Reading a binder interface on macrocin O-methyltransferase, one mutation at a time

The residue that stands out at this site is an exposed tyrosine on the target, in a short loop where it is followed by phenylalanine, proline and glycine. It offers a flat aromatic face and a polar hydroxyl, and an acidic helix runs close by. On the other side lies a strand with leucines, valines and histidines, whose backbone can also take part in hydrogen bonds. A binder here has to satisfy greasy, polar and charged surface at once.

The target is macrocin O-methyltransferase from Planctomycetaceae, and the binder is a 90-residue helical miniprotein. Every effect described below rests on how a structure prediction model rated the interface, and the structures are computed too; nothing was measured.

Target sequence: MGTGFLPDDVLGDMLNELINVPGDFAEVGVFRGALFKRLVAVAQVLKRKVHAFDSFVGMAEPTEHDHGLYKKGELSSGGVENFRKIILDSIKKHRDLAQAAQQNVGVLPGEILDDCFELWEGFVPECLEACPVNQFAFIYIDLDHHDPTHQALEWAWPRLAPGGLLGFDDYFPGREKLASPPIDRFLEKEVSNLHVLHLSNNQLFIRKRMLVAAKKNVA
Starting binder sequence: MEEELRELQRAFNAYVREVRRLRRRRAGRLSRRENRRIQRKFDAFNDAAEDYLRALRRGDEADIDEAQIEFLRRLLELRRELRDLFDADR

Computed backbone of the complex, before any changes:
């Protein structure tokens, strides 16, 4: 796995905090589905729908902001139907392993929902605009390039529920990953409306602050 | 809560290590004045991160809010300086 994602227990702890936060899960930019498979597994336990947004045919033509990081077509998943098959095979494999191991896996046999995920084919922003869902508990953005990261942020923030989590890949110090400047401008703009939950050499996770005045006064 | 704070501390430490790595890779390309400027911002970030972790441990929401705003401000100042100093490699 070439992504360097959080250990399973840390990601699981973050996602467990979403039990009482309404909304679906989303990943914008899924590549070959390493994180998406994990999100689907957790969302089945939590009875949530998970959305993937990707061209499934690789990167769009880079702009001058991107400094040649990736060429058009790189990071292809081999098409949306191939990706769907990969996810369905992963769901089936986890079900089969749970049955063989007497069900110590987090996904329960017989309760796996075939329609627990949706795939939105296209480039950002068009694939985002196609989705009618307006409330998410968790959104992860992994687009590598400047303009699509900015556009995904503009789409994501108003659709993230208070208390929800927003994660970013490619949050390195310096300029080596070109998604960072729009993320930094966003953080500056929203500095009083979020909490930082994780900051590493390649990932950032934040929580959208709850509105204190709108909180229910009943315990 | 203690486990979540230890994970955040480890994440901050990893970020600090990557900044140090970037600086070492580019050390010969910066003037003494530039190195002092980035060192001051690096130190301010570390101090703010420590203050944020301390505020989280105490649990006072007003202190947490204040410490996080300062942490983000210092983080963004450091990142802007890193980008400014290293964009000359374009």
């Amino acid at each position: 796995m070439g992504t360097g994602f959080l250990p399973d227990d840390v990601l699981g702890d973050m996602l467990n905090e979403l039990i009482n936060v309404p909304g679906d899960f989303a990943e914008v930019g899924v590549f070959r589905g390493a994180l998406f498979k994990r999100l689907v597994a957790v969302a089945q336990v939590l009875k949530r729908k998970v959305h993937a947004f990707d061209s499934f045919v690789g990167m769009a033509e880079p702009t001058e902001h991107d400094h040649g990081l990736y060429k058009k077509g790189e990071l292809s998943s081999g098409g949306v139907e191939n990706f769907r098959k990969i996810i369905l095979d992963s769901i089936k494999k986890h079900r089969d392993l749970a049955q063989a191991a007497q069900q110590n896996v987090g996904v329960l046999p017989g309760e796996i929902l075939d329609d627990c995920f949706e795939l939105w084919e296209g480039f950002v922003p068009e694939c985002l605009e196609a989705c009618p869902v307006n409330q998410f508990a968790f959104i992860y953005i992994d687009l590598d390039h400047h303009d699509p990261t900015h556009q995904a942020l503009e789409w994501a923030w108003p659709r993230l529920a208070p208390g929800g989590l927003l994660g970013f890949d490619d949050y390195f110090p310096g300029r080596e990953k070109l998604a960072s400047p729009p993320i930094d401008r966003f953080l500056e703009k929203e500095v009083s409306n979020l909490h930082v939950l994780h900051l590493s050499n390649n990932q950032l996770f934040i929580r959208k602050r709850m509105l204190v005045a709108a909180k229910k006064n009943v315990a | 809560m203690e486990e979540e704070l230890r994970e955040l501390q480890r994440a901050f430490n990893a970020y600090v290590r990557e900044v140090r790595r970037l600086r070492r890779r580019r050390a010969g390309r910066l003037s003494r004045r530039e190195n002092r400027r980035i060192q001051r911002k690096f130190d301010a970030f570390n101090d703010a991160a420590e203050d944020y972790l301390r505020a989280l441990r105490r649990g006072d929401e007003a202190d947490i809010d204040e410490a996080q705003i300062e942490f983000l401000r210092r983080l963004l100042e450091l990142r802007r300086e890193l980008r400014d100093l290293f964009d000359a490699d374009r």

The tyrosine is Tyr171, the acidic helix includes Asp184 and Glu188, and the strand runs from Leu194 to Ser200. The starting binder used helices 1 and 3 for most of its contacts. From helix 3, Arg79 reached Tyr171 and Asp184, while Leu72, Leu75 and Leu76 covered nonpolar surface. From helix 1, Phe12 and Tyr15 lay against Leu199. Each step below was made on the best design up to that point, which I'll call the parent.

The first step was the mutation L75A, in the middle of binder helix 3. As a variant of the parent, L75A was predicted to be a far weaker binder of the target. Leu75 had rested against the target's Leu199. With alanine there, the model settled on no reliable placement, so there are no new contacts to read. The likely reason is lost nonpolar surface, since alanine is much smaller than leucine. The parent was unchanged.

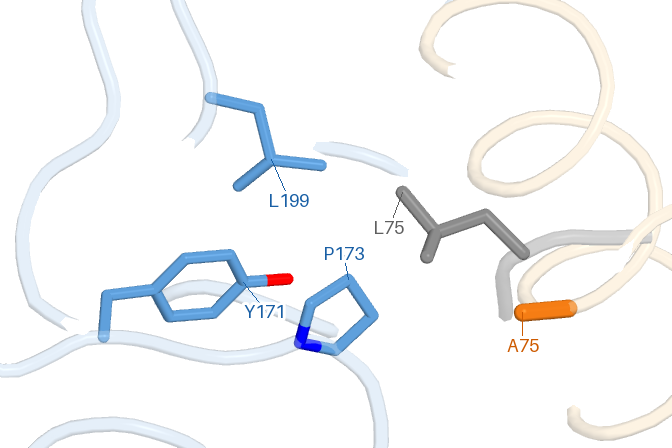
Close-up of L75A, with the old side chain in gray, the new one in orange and the target's Tyr171, Pro173 and Leu199 in blue. Throughout, dashed lines are the polar contacts of just the one model drawn; a bond that most other predictions lack is treated as absent in the text.

Next came D65Q, near the start of binder helix 3. In the D65Q variant, the bond with the target was predicted to be stronger than in the parent. Asp65 had formed a salt bridge with the target's Arg209. Gln65 gave up that charge pairing but still hydrogen-bonded to Arg209 and lay against it, and its side chain also hydrogen-bonded to the backbone of Ser192. A neutral amide can serve both neighbors, which may outweigh the lost salt bridge. D65Q was kept and joined the parent.

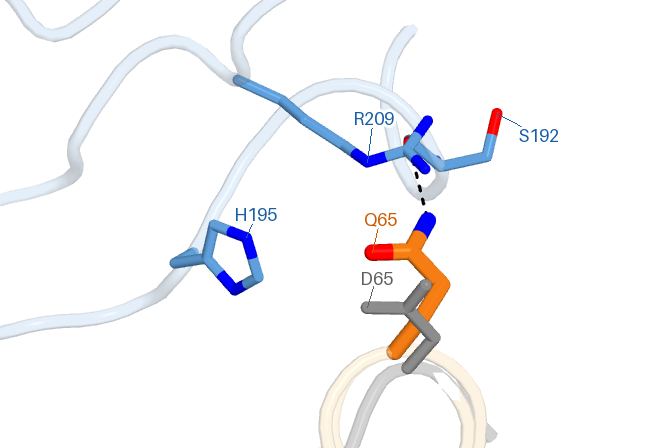
Close-up of D65Q, old side chain gray and new one orange, with the target's Ser192, His195 and Arg209 in blue.

The following step combined Q68A, R79K and R83D, all on binder helix 3. The triple variant behaved, in the prediction, as a compromised binder. Gln68 had hydrogen-bonded to the backbone of the target's Val191 and Leu194, and Ala68 only grazed His195. Lys79 kept a salt bridge with Asp184 but lost the one with Glu176 and the hydrogen bond to Tyr171. Asp83 hydrogen-bonded to the backbone of Gly174, yet put a negative charge near Asp184, where Arg83 had made a salt bridge. That repulsion may have hurt, but the three mutations can't be separated. The parent stayed as it was.

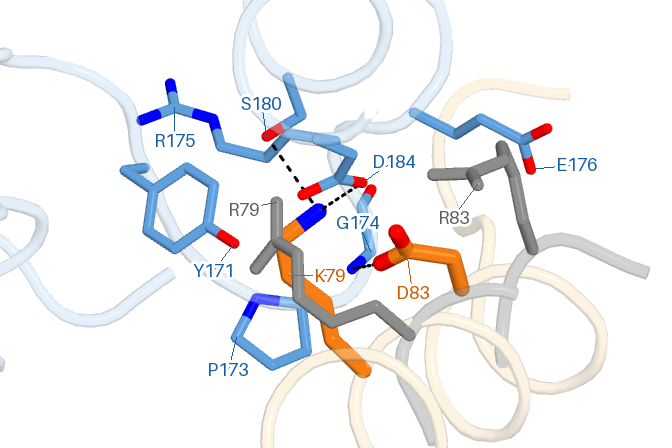
Close-up of R79K and R83D, old side chains gray and new ones orange, with the target's Tyr171, Pro173, Gly174, Arg175, Glu176, Ser180 and Asp184 in blue.

Then came L82Y, further along binder helix 3. As a variant of the parent, L82Y was predicted to be a far weaker binder of the target. Leu82 had only brushed the target's Pro173, and Tyr82 found no lasting contact. Over on helix 1, Glu7 lost its contact with Val10, Ala11 with His198 and Tyr15 with Ser200. The bulkier, more polar tyrosine may have fitted poorly, but such a slight original contact doesn't explain so large a drop. The mutation was not carried forward.

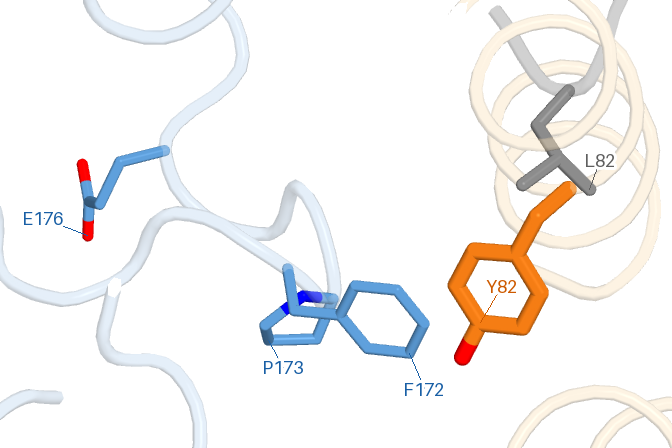
Close-up of L82Y, old side chain gray and new one orange, with the target's Phe172, Pro173 and Glu176 in blue.

L75N returned to the middle of binder helix 3. In the L75N variant, the bond with the target was predicted to be weaker than in the parent. Leu75 had covered the target's Leu199; Asn75 dropped that contact and hydrogen-bonded to Tyr171 instead. The new polar bond apparently didn't pay for the nonpolar contact, which fits a position facing a leucine. Leu75 stayed.

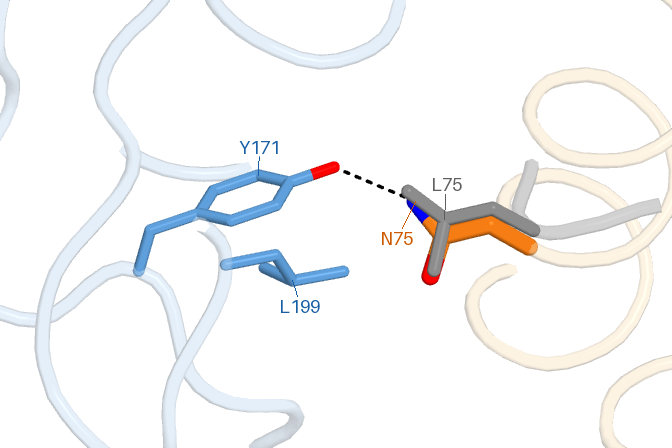
Close-up of L75N, old side chain gray and new one orange, with the target's Tyr171 and Leu199 in blue.

R79Q, one helical turn further on, was next. Variant R79Q behaved, in the prediction, as a badly compromised binder. Arg79 had hydrogen-bonded to the target's Tyr171 and Ser180 and formed salt bridges with Glu176 and Asp184. Gln79 kept the bond to Tyr171 and lay against Tyr171 and Pro173, but the charge pairing was gone. Glutamine is neutral yet still polar, so it probably gave up that attraction without bringing much nonpolar surface in return. The parent kept Arg79.

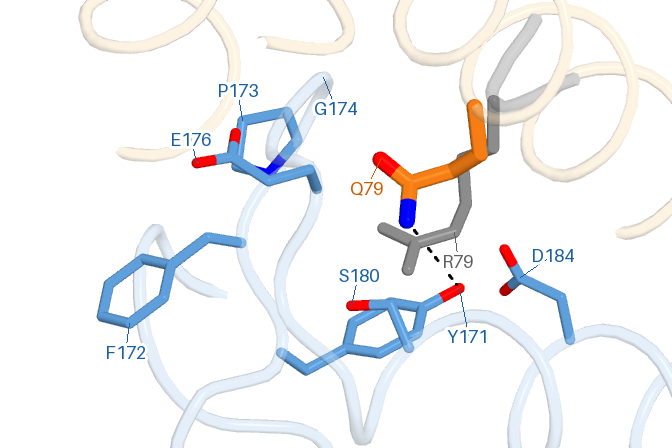
Close-up of R79Q, old side chain gray and new one orange, with the target's Tyr171, Phe172, Pro173, Gly174, Glu176, Ser180 and Asp184 in blue.

L76R changed the neighbor of Leu75 on binder helix 3. As a variant of the parent, L76R was predicted to be a far weaker binder of the target. Leu76 had nestled against Asp184, Leu187 and Glu188 on the target's acidic helix. Arginine might look attractive beside two acids, but the model gave no dependable placement for it. A plausible reading is that the spot needs nonpolar surface against Leu187 more than it needs charge. The parent was unchanged.

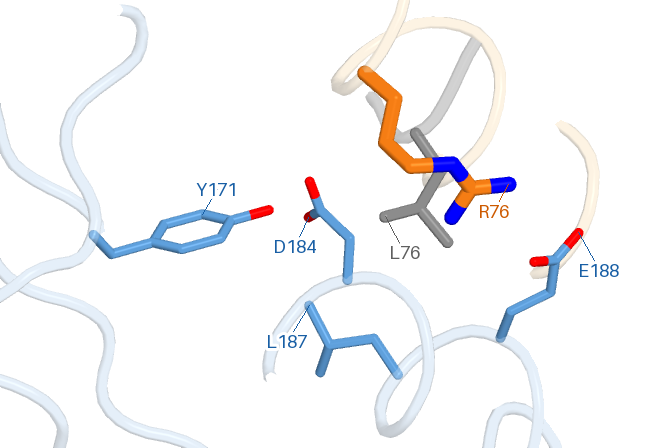
Close-up of L76R, old side chain gray and new one orange, with the target's Tyr171, Asp184, Leu187 and Glu188 in blue.

Another triple step joined L22H on binder helix 1 with R79H and L82I on helix 3. In this variant, the bond with the target was predicted to be far weaker than in the parent. His22 merely grazed the target's Arg175, much as Leu22 had grazed Pro173 and Gly174. His79 still hydrogen-bonded to Tyr171 and Asp184 but lost the salt bridges, and Ile82 settled against Pro173. The whole binder also shifted, with Glu7 and Ala11 losing contacts. Histidine's weaker positive charge may have mattered, though the blame can't be divided. None of the three was kept.

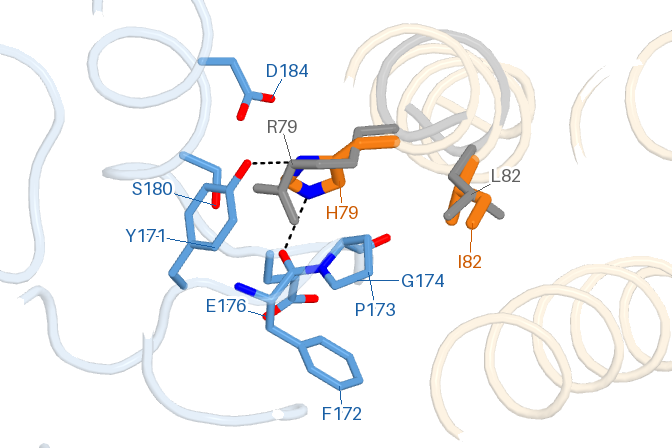
Close-up of R79H and L82I, old side chains gray and new ones orange, with the target's Tyr171, Phe172, Pro173, Gly174, Glu176, Ser180 and Asp184 in blue.

A11S was a small change on binder helix 1, facing the target's strand. Variant A11S behaved, in the prediction, as an improved binder. Ala11 had touched His198 and Ser200. Ser11 lay against His198 and Leu199, and its side chain hydrogen-bonded to the backbone of Leu199. Serine is barely larger than alanine, so it probably added a polar bond without crowding, even though Tyr15, Glu18 and Val19 each lost a contact nearby. A11S entered the parent.

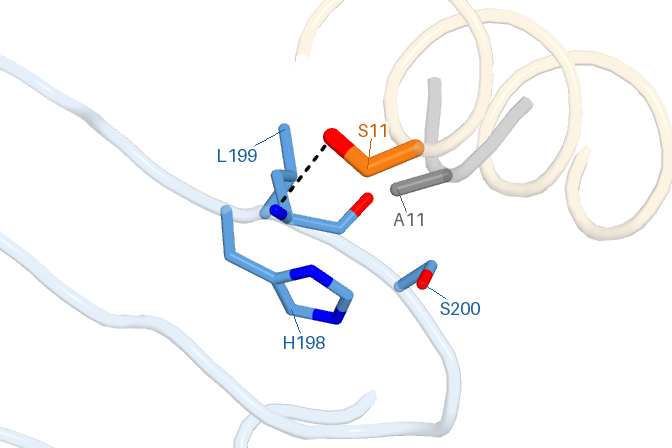
Close-up of A11S, old side chain gray and new one orange, with the target's His198, Leu199 and Ser200 in blue.

R79T came next, again on binder helix 3. As a variant of the parent, R79T was predicted to be a far weaker binder of the target. Arg79 had reached Tyr171, Ser180, the backbone of Phe172 and Asp184. Thr79 held only a hydrogen bond to Asp184. The side chain is short and uncharged, so it likely couldn't cover Tyr171 or replace the salt bridge. Arg79 remained.

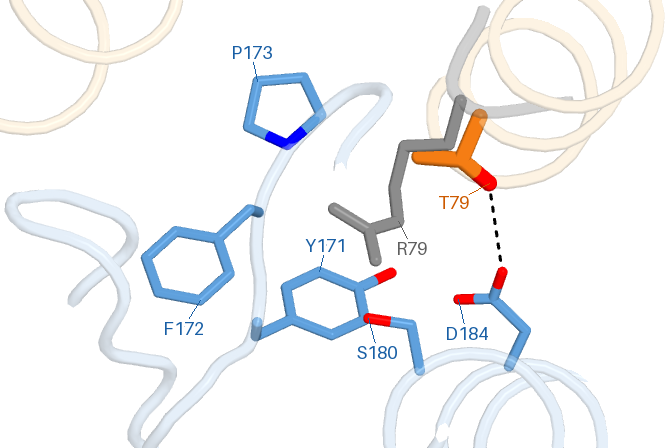
Close-up of R79T, old side chain gray and new one orange, with the target's Tyr171, Phe172, Pro173, Ser180 and Asp184 in blue.

The next step put together E4K on binder helix 1 with Q68W and L76Y on helix 3. In this variant, the bond with the target was predicted to be far weaker than in the parent. Glu4 had sat near the target's Glu17, an unfavorable pairing that lysine could in principle relieve. Gln68 had met Leu194, His195 and the backbone of Val196, and Leu76 had covered Leu187. No trustworthy placement emerged, so the new contacts are unknown. The added aromatic bulk may not have fitted, but the mutations weren't tested apart. The parent stayed put.

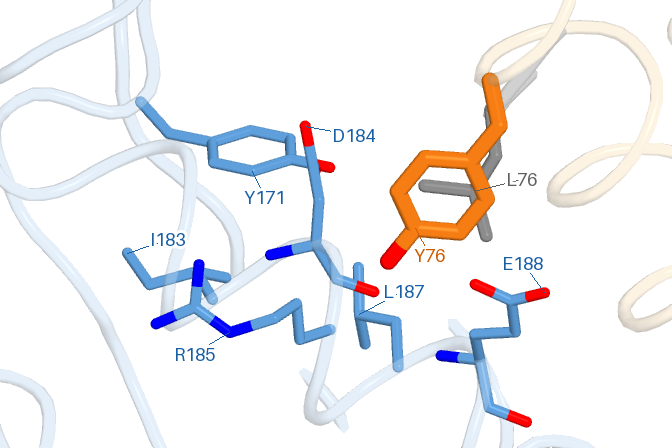
Close-up of L76Y, with the variant laid onto the earlier design's pose, old side chain gray, new one orange and the target's Tyr171, Ile183, Asp184, Arg185, Leu187 and Glu188 in blue.

E18Q on binder helix 1, Q68S on helix 3 and D87S in the tail were then made together. The combined variant behaved, in the prediction, as an improved binder. Gln18 lay against the target's Pro173 and hydrogen-bonded to Asn202, where Glu18 had hardly touched Pro173. Ser68 hydrogen-bonded to His195 and to the backbone of Leu194, replacing Gln68's bond to the backbone of Val196. Ser87 removed a negative charge beside Glu176. Less repulsion there may have helped, but no single mutation can claim the gain. All three joined the parent.

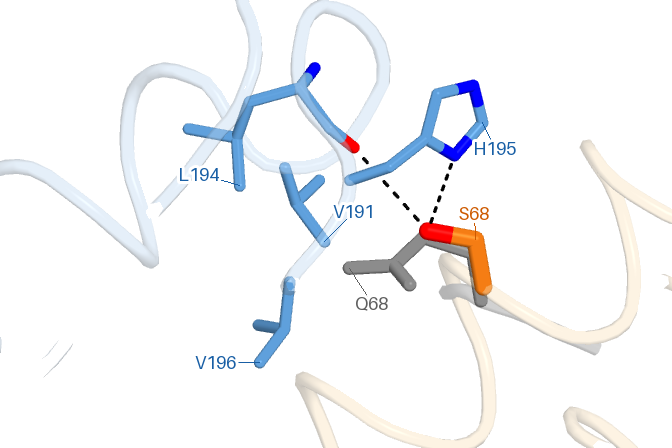
Close-up of Q68S, old side chain gray and new one orange, with the target's Val191, Leu194, His195 and Val196 in blue.

R79M was another change at the position facing Tyr171. As a variant of the parent, R79M was predicted to be about as effective a binder of the target. Arg79's hydrogen bonds and its salt bridge with Asp184 disappeared, while Met79 lay against Tyr171 and Pro173. Methionine's long nonpolar side chain may have made up for the lost charge, something neutral but polar glutamine did not do in the earlier parent. With no clear gain, Arg79 was retained.

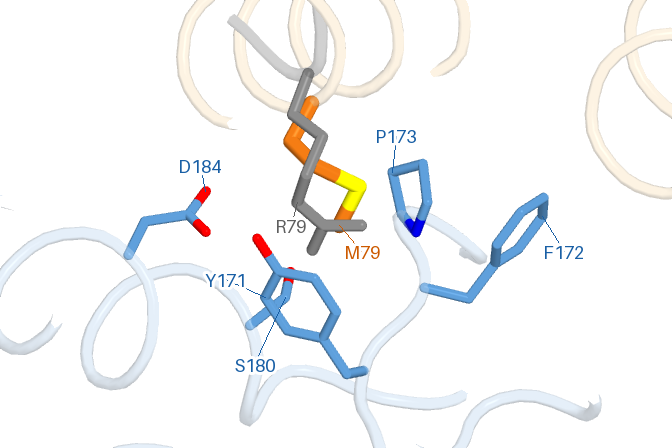
Close-up of R79M, old side chain gray and new one orange, with the target's Tyr171, Phe172, Pro173, Ser180 and Asp184 in blue.

A14N followed, on binder helix 1. In the A14N variant, the bond with the target was predicted to be about as strong as in the parent. Ala14 had scarcely met the target's Ser200, whereas Asn14 hydrogen-bonded to the backbone of Asn201. At the same time, Gln18 lost its bond to Asn202. One polar bond may simply have been traded for another. The parent kept Ala14.

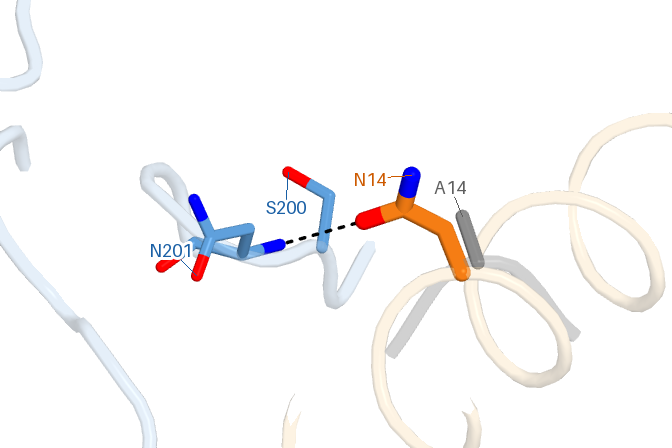
Close-up of A14N, old side chain gray and new one orange, with the target's Ser200 and Asn201 in blue.

S11A put alanine back on binder helix 1 in the newer parent. Variant S11A behaved, in the prediction, as a compromised binder. Ser11 had hydrogen-bonded to the backbone of the target's Leu199 and Ser200; Ala11 only rested against His198. Alanine's side chain can't hydrogen-bond, which agrees with the earlier result at this position. Ser11 stayed.

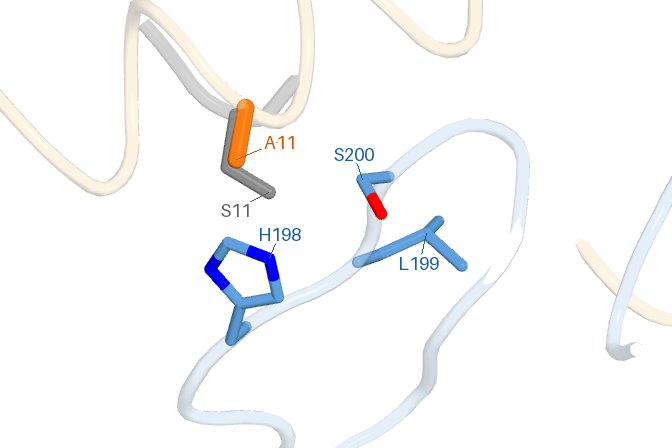
Close-up of S11A, old side chain gray and new one orange, with the target's His198, Leu199 and Ser200 in blue.

L72R was made on the part of binder helix 3 that faces the strand. As a variant of the parent, L72R was predicted to be a far weaker binder of the target. Leu72 had been set among Val191, Leu194 and Val196. The model found no convincing placement for the arginine version. A charged side chain probably suits such nonpolar surroundings poorly. Leu72 was retained.

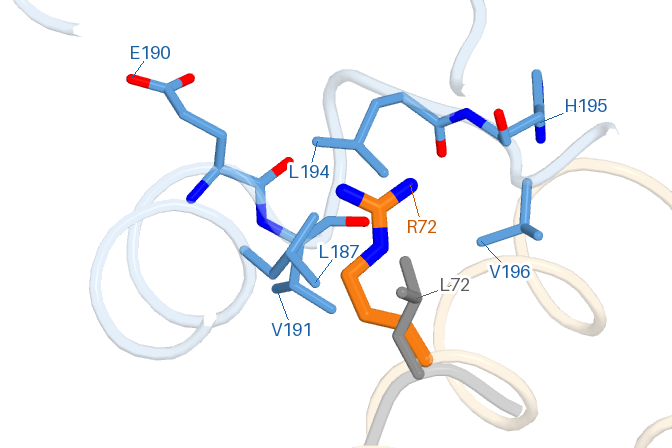
Close-up of L72R, with the variant laid onto the earlier design's pose, old side chain gray, new one orange and the target's Leu187, Glu190, Val191, Leu194, His195 and Val196 in blue.

L8S was a change near the beginning of binder helix 1. In the L8S variant, the bond with the target was predicted to be about as strong as in the parent. Leu8 had rested against the target's Leu197, while Ser8 hydrogen-bonded to that residue's backbone. The polar bond may have balanced the lost nonpolar contact. Leu8 stayed in the parent.

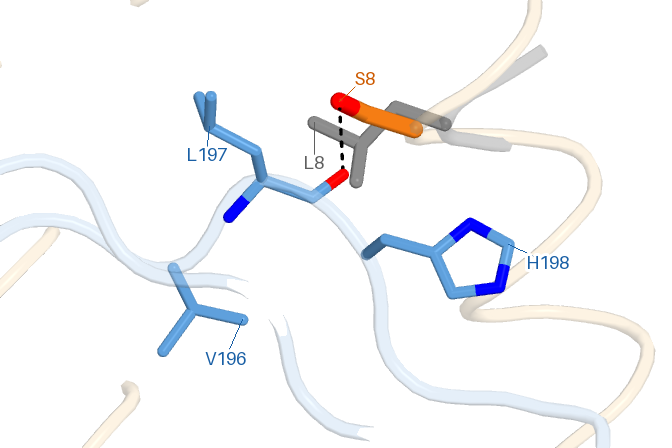
Close-up of L8S, old side chain gray and new one orange, with the target's Val196, Leu197 and His198 in blue.

Y15E was made on binder helix 1, beside the target's proline loop. Variant Y15E behaved, in the prediction, as a badly compromised binder. Tyr15 had lain against Pro173 and Leu199. Glu15 formed a salt bridge with Arg175 instead, the binder shifted, and both Gln18 and Ser68 lost contacts. One charge pair probably couldn't replace the aromatic surface. Tyr15 stayed.

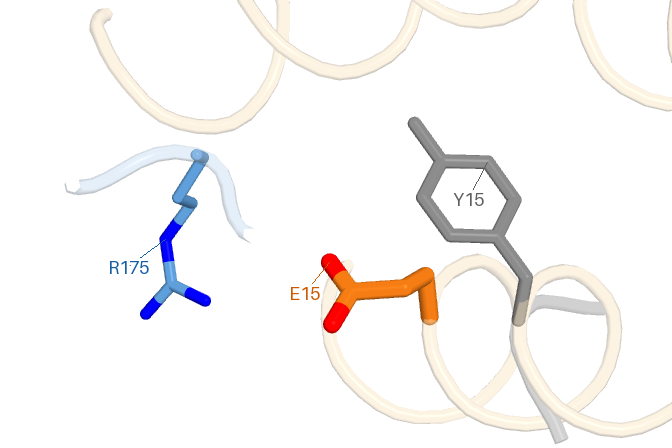
Close-up of Y15E, with the old binder laid onto the new pose, old side chain gray, new one orange and the target's Arg175 in blue.

That was the last step. The best design overall was therefore the parent carrying D65Q, A11S, E18Q, Q68S and D87S, predicted to bind far better than the starting design.

Final binder sequence: MEEELRELQRSFNAYVRQVRRLRRRRAGRLSRRENRRIQRKFDAFNDAAEDYLRALRRGDEADIQEASIEFLRRLLELRRELRDLFSADR

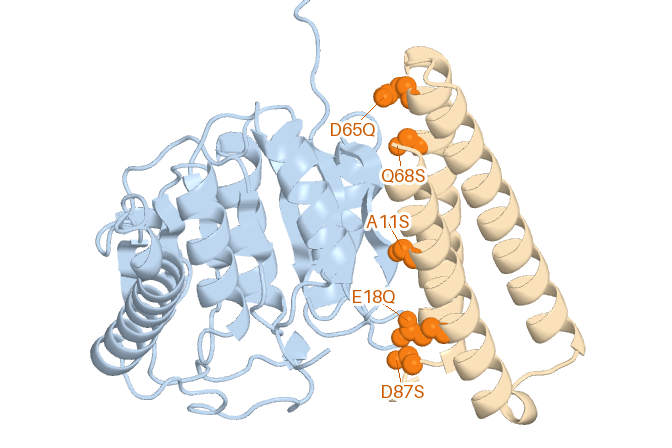
The whole final complex, with the target in pale blue, the binder in pale orange and the side chains that differ from the start shown as orange spheres.

So what does this target want from a binder? The predictions favor a nonpolar core on helix 3: leucine at 72 against Val191, Leu194 and Val196, at 75 against Leu199, and at 76 against Leu187. On helix 1, they favor keeping Tyr15 against Pro173 and Leu199. Avoid charge at 15, 72 and 76, and avoid shrinking 75 or making it polar. Leave Leu82 alone too, although its contacts don't show why.

Position 79 wants a long side chain that covers Tyr171 and is either fully charged, like arginine, or nonpolar, like methionine. Glutamine and threonine fared badly there; lysine and histidine were tried only alongside other mutations, so their verdict is less certain.

Around the edges, small or neutral polar groups did well. Serine at 11 has the clearest support, having been tested in both directions, and glutamine at 65 was favored on its own. Gln18, Ser68 and Ser87 were favored only as a set. Positions 8 and 14 tolerated a polar replacement without gain. Extra negative charge near Glu176 and Asp184 looks unwise, though that rests on combined mutations. Glu4 and Glu7 still sit near acidic target residues, and whether changing them alone would help remains open.